# Refining a nanobody against 7-cyano-7-deazaguanine synthase

The starting design was a nanobody modelled against an archaeal 7-cyano-7-deazaguanine synthase. All structures and outcomes here come from computational prediction, and none was confirmed by experiment.

Target sequence: MSGSVVLLSSGLDSVVALKVALDEFDDILCLTFDYGQRAREREIERSKRIASHYDLAHRVIELSWLKSFGGALTDGSSLPEMSTVRLNDEPLTRESAKAVWVPARNLVFIAIAASFAENQSYDAIVTGFNREEALTFPDNSPEFIKSFNELLEHATLNHPYLYAPLGDLEKFEIVQRGVEIGAPLELSWSCYNEGPLPCGVCESCVRRKRAFDLAGFRDPTKVL

Starting nanobody, numbered sequentially rather than by an antibody scheme: QVQLVESGGGLVQAGGSLRLSCVVSGSTERIITQGWYRQAPGKQRELVAAITRDDTPNYVDSVKGRFTISKDNAKKTVYLQMNSLKPEDTADYFCNLLFGSRGAQRVWGQGTQVTVSS

Co-folded model of the target and the binder:
Amino acid sequence: MSGSVVLLSSGLDSVVALKVALDEFDDILCLTFDYGQRAREREIERSKRIASHYDLAHRVIELSWLKSFGGALTDGSSLPEMSTVRLNDEPLTRESAKAVWVPARNLVFIAIAASFAENQSYDAIVTGFNREEALTFPDNSPEFIKSFNELLEHATLNHPYLYAPLGDLEKFEIVQRGVEIGAPLELSWSCYNEGPLPCGVCESCVRRKRAFDLAGFRDPTKVL
Amino acid sequence: QVQLVESGGGLVQAGGSLRLSCVVSGSTERIITQGWYRQAPGKQRELVAAITRDDTPNYVDSVKGRFTISKDNAKKTVYLQMNSLKPEDTADYFCNLLFGSRGAQRVWGQGTQVTVSS
Repeated sequence: MSGSVVLLSSGLDSVVALKVALDEFDDILCLTFDYGQRAREREIERSKRIASHYDLAHRVIELSWLKSFGGALTDGSSLPEMSTVRLNDEPLTRESAKAVWVPARNLVFIAIAASFAENQSYDAIVTGFNREEALTFPDNSPEFIKSFNELLEHATLNHPYLYAPLGDLEKFEIVQRGVEIGAPLELSWSCYNEGPLPCGVCESCVRRKRAFDLAGFRDPTKVL
Repeated sequence: QVQLVESGGGLVQAGGSLRLSCVVSGSTERIITQGWYRQAPGKQRELVAAITRDDTPNYVDSVKGRFTISKDNAKKTVYLQMNSLKPEDTADYFCNLLFGSRGAQRVWGQGTQVTVSS
């Protein structure tokens, strides 16, 4: 019986990655991290709804100590605003990435997930890493995945592997994949901000809008 | 080794119908979806319809209500029934399998041309 730990952040990519895992593994444990991020309540609420939709086990892991390390996602500072045109400006995109960086975040998340995967005797740790984020964030890169998998050969007895099924996909291809495999895109939440609706102006919202536009699908979620 | 052979394309008047078939040879284990993509000249290949392992069909918005995907597991064949065809449906149609095993892998057919005259 195969199993995986899925990192579920309720975003578009993690929801599609969850559906990929549902198609590939018999048992799923979903993990959602509460690290004091600005959208934490929405992320947790949507992740619970998504896990309940599939009748899956779900754990929320509190890492409030990460809040003190800063970054616009956790410290209350202004989030950068973006337009679709500005997404192709590499200096502006790098500035936006620095503003949302949380020190060693994915390293911490995946190490925790590896402990759960080993305890459950599960085969894999599933992430929603995508090709675009791999170019921006070093802890999403193919090199990070390769190095982490080498580490897992030494750090665990049963060798779960880090699996990024969307790693070669741009975000519009993830939308297409989600539609193709029947992922519940309407349940996802991508906005960095917490509110009744996505803000429509943060980098995550702008990248999501671009992805649905390029893929030719209407986004089932509304924005402010 | 899995191979896909499409058939059923051709020229049809607007409002007409065509049925595409895709015969799958080789092992069908680990298939996540079986489906159809299309590519018009100068455009990117786009999803048209897919059917999951549990027989759930999924469609792009532009073909919902007009196209029906189905499969016959005994014949290892995937069908696309295309009704109420429009000139904008003109494209090469490609059968596709999506496999799940440590990363999604795709197998593509050679394609079959559909031309819808106005």

The nanobody sat across two target helices. Its Thr33, Tyr37, Leu47 and Ala50 surrounded the target's Glu180, with Thr33 and Tyr37 donating hydrogen bonds. The binder's Arg106 formed a salt bridge to the same glutamate, despite lying near the target's Arg177. Binder Ile32 and Thr52 rested against target Ile181, binder Arg53 reached the backbone of target Asp23, and CDR3 met the target's strand residues Tyr161 and Tyr163.

## Step 1: S101Y

The CDR3 replacement S101Y was predicted to be neutral and was not kept. Serine only grazed the target's Glu24, and tyrosine added merely a glancing contact with target Tyr163. Binder Arg102 gained a hydrogen bond to target Tyr161, without evident benefit.

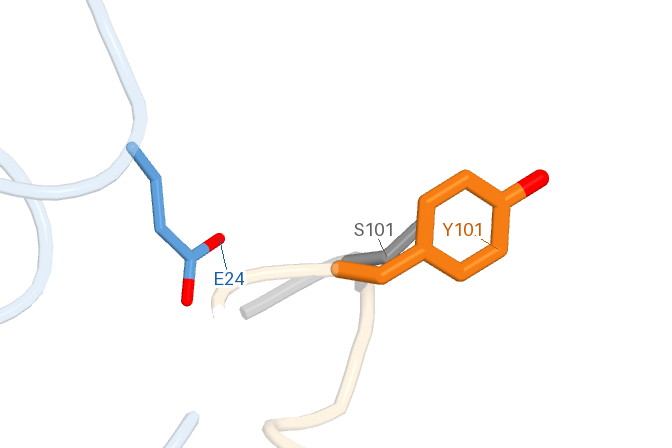
S101Y beside target Glu24, with the old side chain gray, the new one orange and target residues blue. The close-ups each come from a single predicted structure, whose polar contacts are dashed; the text goes by what most predictions agree on, which may be fewer bonds.

## Step 2: A104V

With A104V in CDR3, predicted binding was essentially unchanged, so alanine stayed. Alanine had brushed the target's Tyr163 and Arg177, whereas valine packed against its Pro165. Gains elsewhere, including a salt bridge from binder Arg53 to target Asp26, may have been offset by lost hydrogen bonds to target Glu180 and Tyr163.

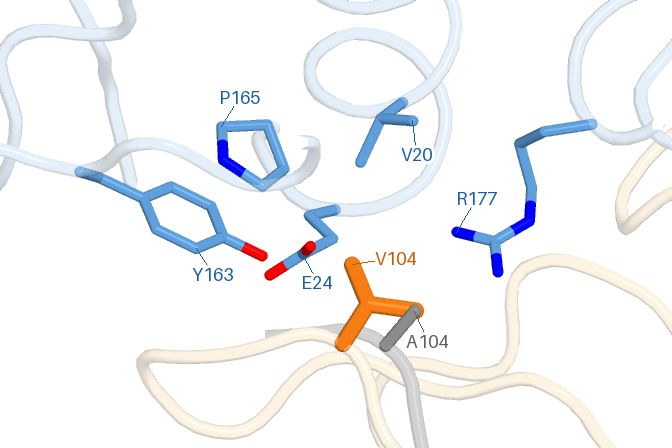
A104V among target Val20, Glu24, Tyr163, Pro165 and Arg177.

## Step 3: T33Y

T33Y in CDR1 was predicted to destabilize the complex severely and was discarded. Threonine had hydrogen-bonded to target Glu180 and nestled against Ile181 beside it. The variant could not be placed reliably, suggesting that this site lacked room for an aromatic ring.

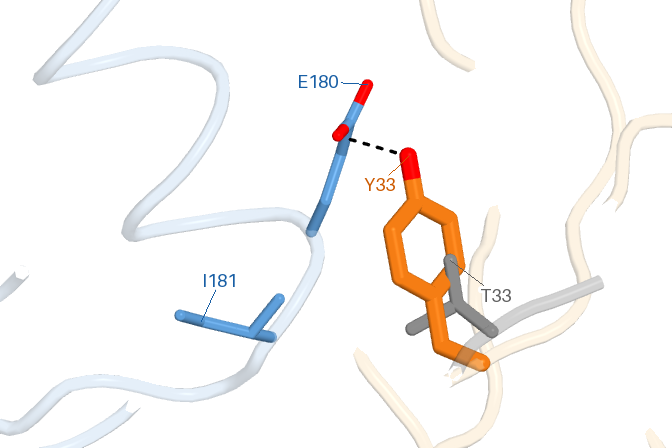
T33Y with the target's Glu180 and Ile181.

## Step 4: G100S

G100S was expected to leave affinity about the same. This CDR3 glycine skimmed target Glu24, and serine made similarly faint contact with target Asp23 and Glu24, apparently finding no firm partner for its hydroxyl. The starting nanobody remained the best design so far.

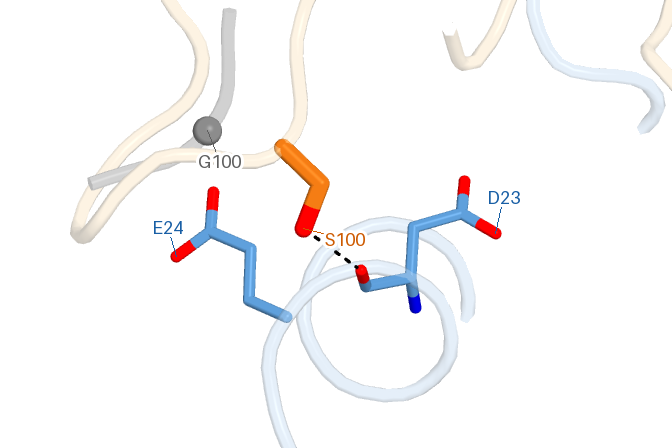
G100S near target Asp23 and Glu24.

## Step 5: L98N

L98N in CDR3 was predicted to be neutral and was set aside. Leucine's packing against target Arg177 gave way to a hydrogen bond from asparagine to target Glu180. The loop also gained a backbone hydrogen bond to target Glu24 but lost contacts with target Tyr161 and Tyr163, seemingly an even trade.

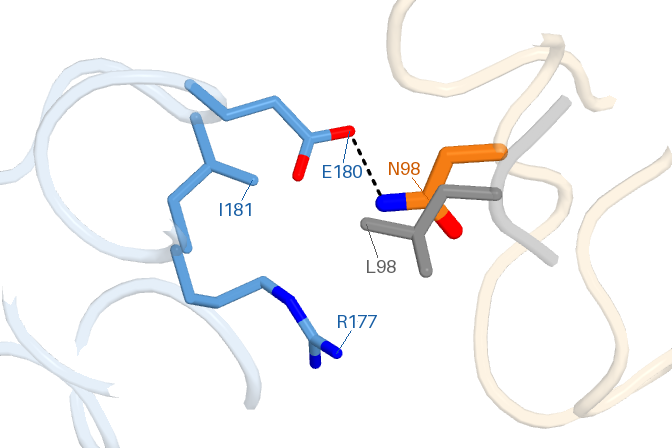
L98N with target Arg177, Glu180 and Ile181.

## Step 6: T33R

The T33R variant was expected to be a much weaker binder and was dropped. Arginine might seem a natural partner for target Glu180, but no dependable binding arrangement emerged. Its length probably prevented it from fitting where threonine had bonded, whatever the appeal of its charge.

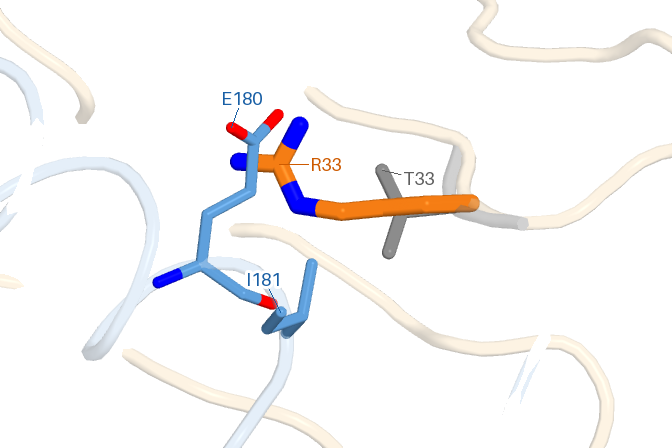
T33R laid onto the earlier design's pose, beside target Glu180 and Ile181.

## Step 7: T33S

Predicted binding improved with T33S, which gave the new best design so far. Serine still packed against target Glu180, but lost threonine's hydrogen bond to it and the packing against target Ile181. Some CDR3 contacts also disappeared.

However, the binder's Arg30 now hydrogen-bonded to the backbone of target Asp23, lay against target Glu24 and formed a salt bridge with target Asp26. Removing a methyl group may have let CDR1 settle toward this acidic patch.

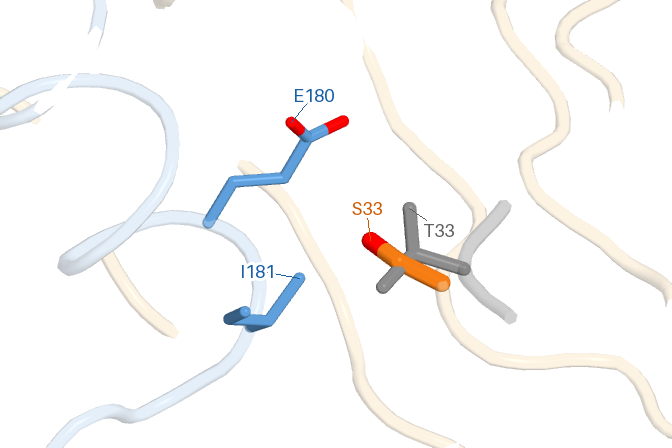
T33S next to target Glu180 and Ile181.

## Step 8: I32M

Added to the Ser33 design, I32M in CDR1 was expected to reduce affinity and was not retained. Isoleucine had packed against target Asp23, and the longer methionine also reached target Val20 and Ile181. Although packing increased elsewhere too, binder Arg30 lost its hold on the acidic patch, which probably mattered more.

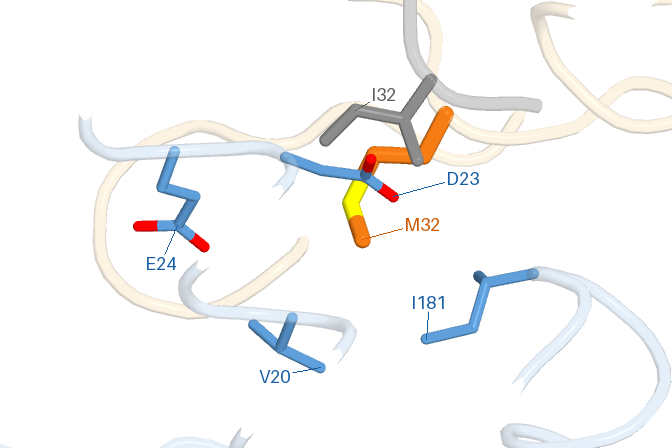
I32M among target Val20, Asp23, Glu24 and Ile181.

## Step 9: R106Q

R106Q in CDR3 was predicted to be strongly deleterious, so arginine stayed. Neutral glutamine could not reproduce the salt bridge to target Glu180, and the nanobody's placement became uncertain. That attraction likely outweighed any repulsion from the target's nearby Arg177.

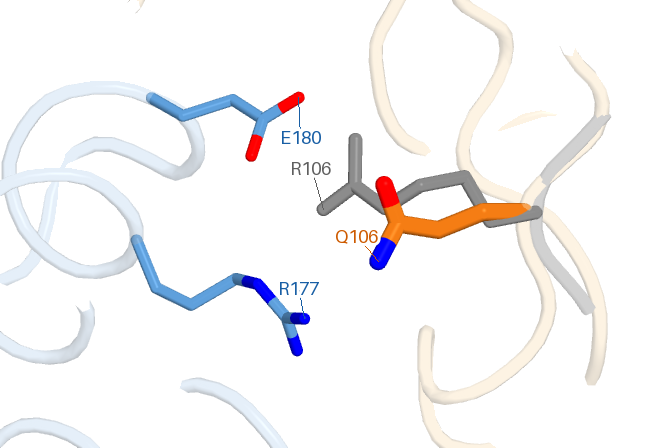
R106Q overlaid on the earlier design's pose, with target Arg177 and Glu180.

## Step 10: D54E

D54E in CDR2 was predicted to stabilize the complex and was carried forward with T33S. Aspartate had made no consistent target contact, while glutamate formed a salt bridge with the target's helical Lys19. The extra methylene apparently supplied the necessary reach, though it also brought the negative charge near target Asp23.

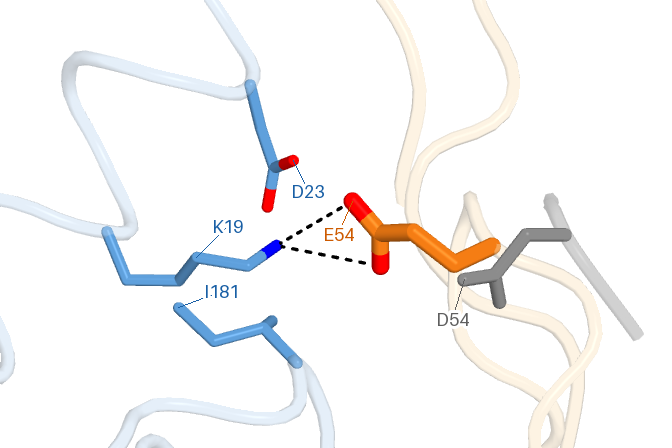
D54E with target Lys19, Asp23 and Ile181.

## Step 11: T52V

Predicted binding was greatly reduced by T52V in CDR2, and threonine was retained. Both similarly shaped side chains packed against target Ile181, so that contact did not explain the drop. Elsewhere, binder Glu54 lost its salt bridge to target Lys19, and the backbone of binder Arg102 lost a hydrogen bond to target Tyr161. Threonine's hydroxyl may have helped position CDR2.

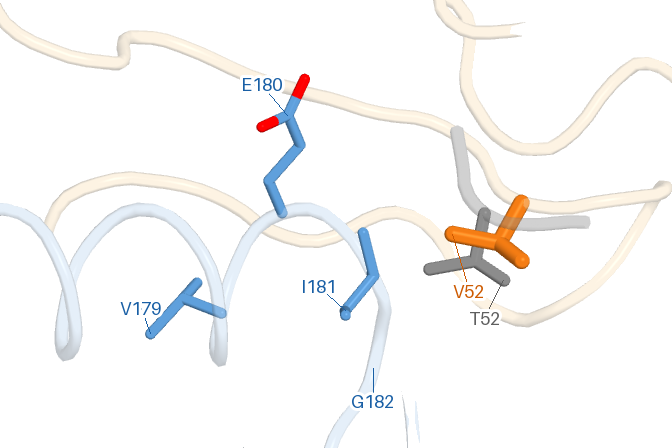
T52V beside target Val179, Glu180, Ile181 and Gly182.

## Step 12: S33D

S33D was expected to reduce affinity sharply and was rejected. Serine had rested against target Glu180, but with aspartate there was no convincing model of the complex. Repulsion between neighboring carboxylates was the likely cause.

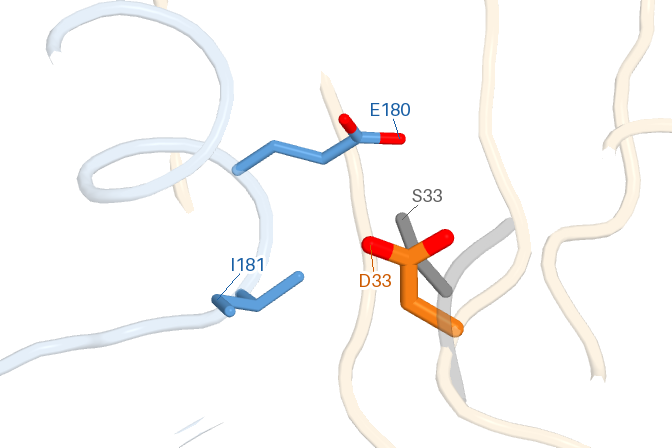
S33D alongside target Glu180 and Ile181.

## Step 13: E54T

E54T was expected to yield a weaker binder, so glutamate stayed. The salt bridge to target Lys19 vanished, and threonine found no lasting contact in its place. Hydrogen bonds elsewhere were both lost and gained. Together with the earlier aspartate, this suggested that the position benefited from length and negative charge combined.

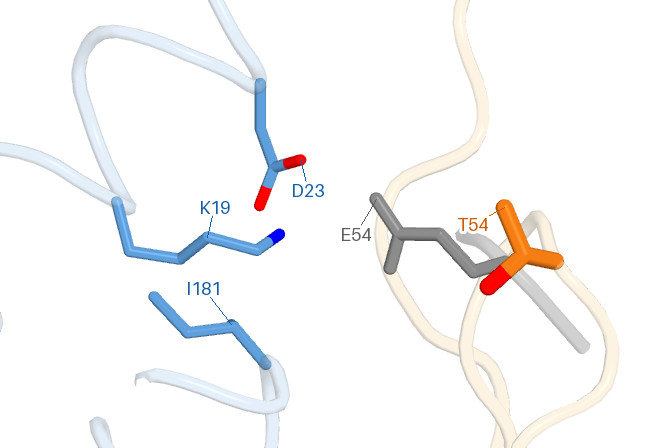
E54T near target Lys19, Asp23 and Ile181.

## Step 14: Y59R

Y59R in CDR2 was predicted to be deleterious and was left out. Both side chains only brushed target Phe217, offering no local explanation. Binder Ser33, Leu98 and Gly103 gained contacts, but binder Arg30 lost its packing against target Glu24 and its hydrogen bonds to the backbone of target Asp23 and Phe25, possibly the greater cost.

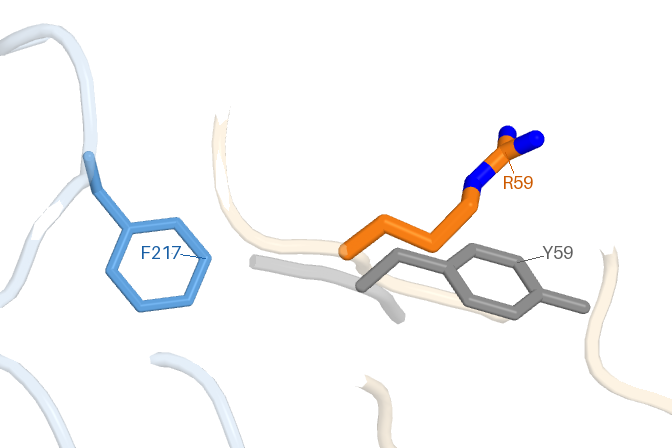
Y59R beside target Phe217.

## The resulting design

The best design overall combined T33S and D54E and was expected to be a much stronger binder than the starting nanobody.

Final sequence: QVQLVESGGGLVQAGGSLRLSCVVSGSTERIISQGWYRQAPGKQRELVAAITREDTPNYVDSVKGRFTISKDNAKKTVYLQMNSLKPEDTADYFCNLLFGSRGAQRVWGQGTQVTVSS

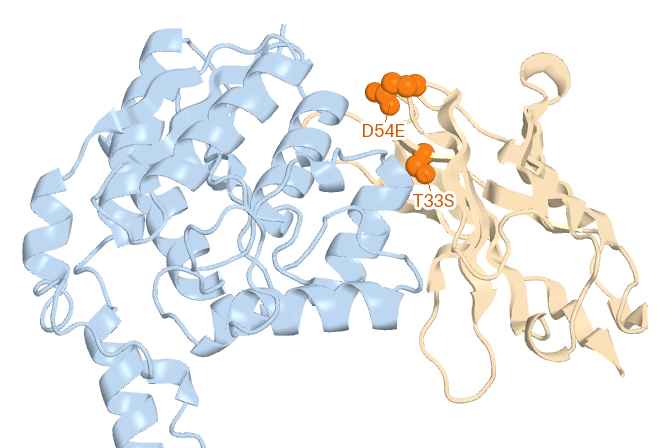
The final complex, with the target pale blue, the binder pale orange and the side chains from T33S and D54E as orange spheres.

## What this target wants from a binder

The predictions favored enclosing the target's Glu180 with the binder's Tyr37 as hydrogen-bond donor, Arg106 as countercharge, and Leu47 and Ala50 for packing. Binder position 33 did best small and uncharged: serine surpassed threonine, while tyrosine, arginine and aspartate were highly unfavorable.

Around this center, the models favored long, charged binder side chains: Arg30 for target Asp26, Arg53 for target Asp23, Glu54 for target Lys19 and Arg102 for target Asp123. Binder Ile32 was preferred to methionine against target Asp23, and binder Thr52 to valine against target Ile181. The binder's Val60 and Asp61 extended the confidently modelled interface to the target loop around Phe217.

The predictions argued against bulk or charge at binder position 33, removing the hydroxyl at 52, neutralizing 54 or 106, and gaining contacts at the expense of Arg30. The replacements tried at binder positions 98, 100, 101 and 104 were tolerated in the starting design but brought no predicted gain.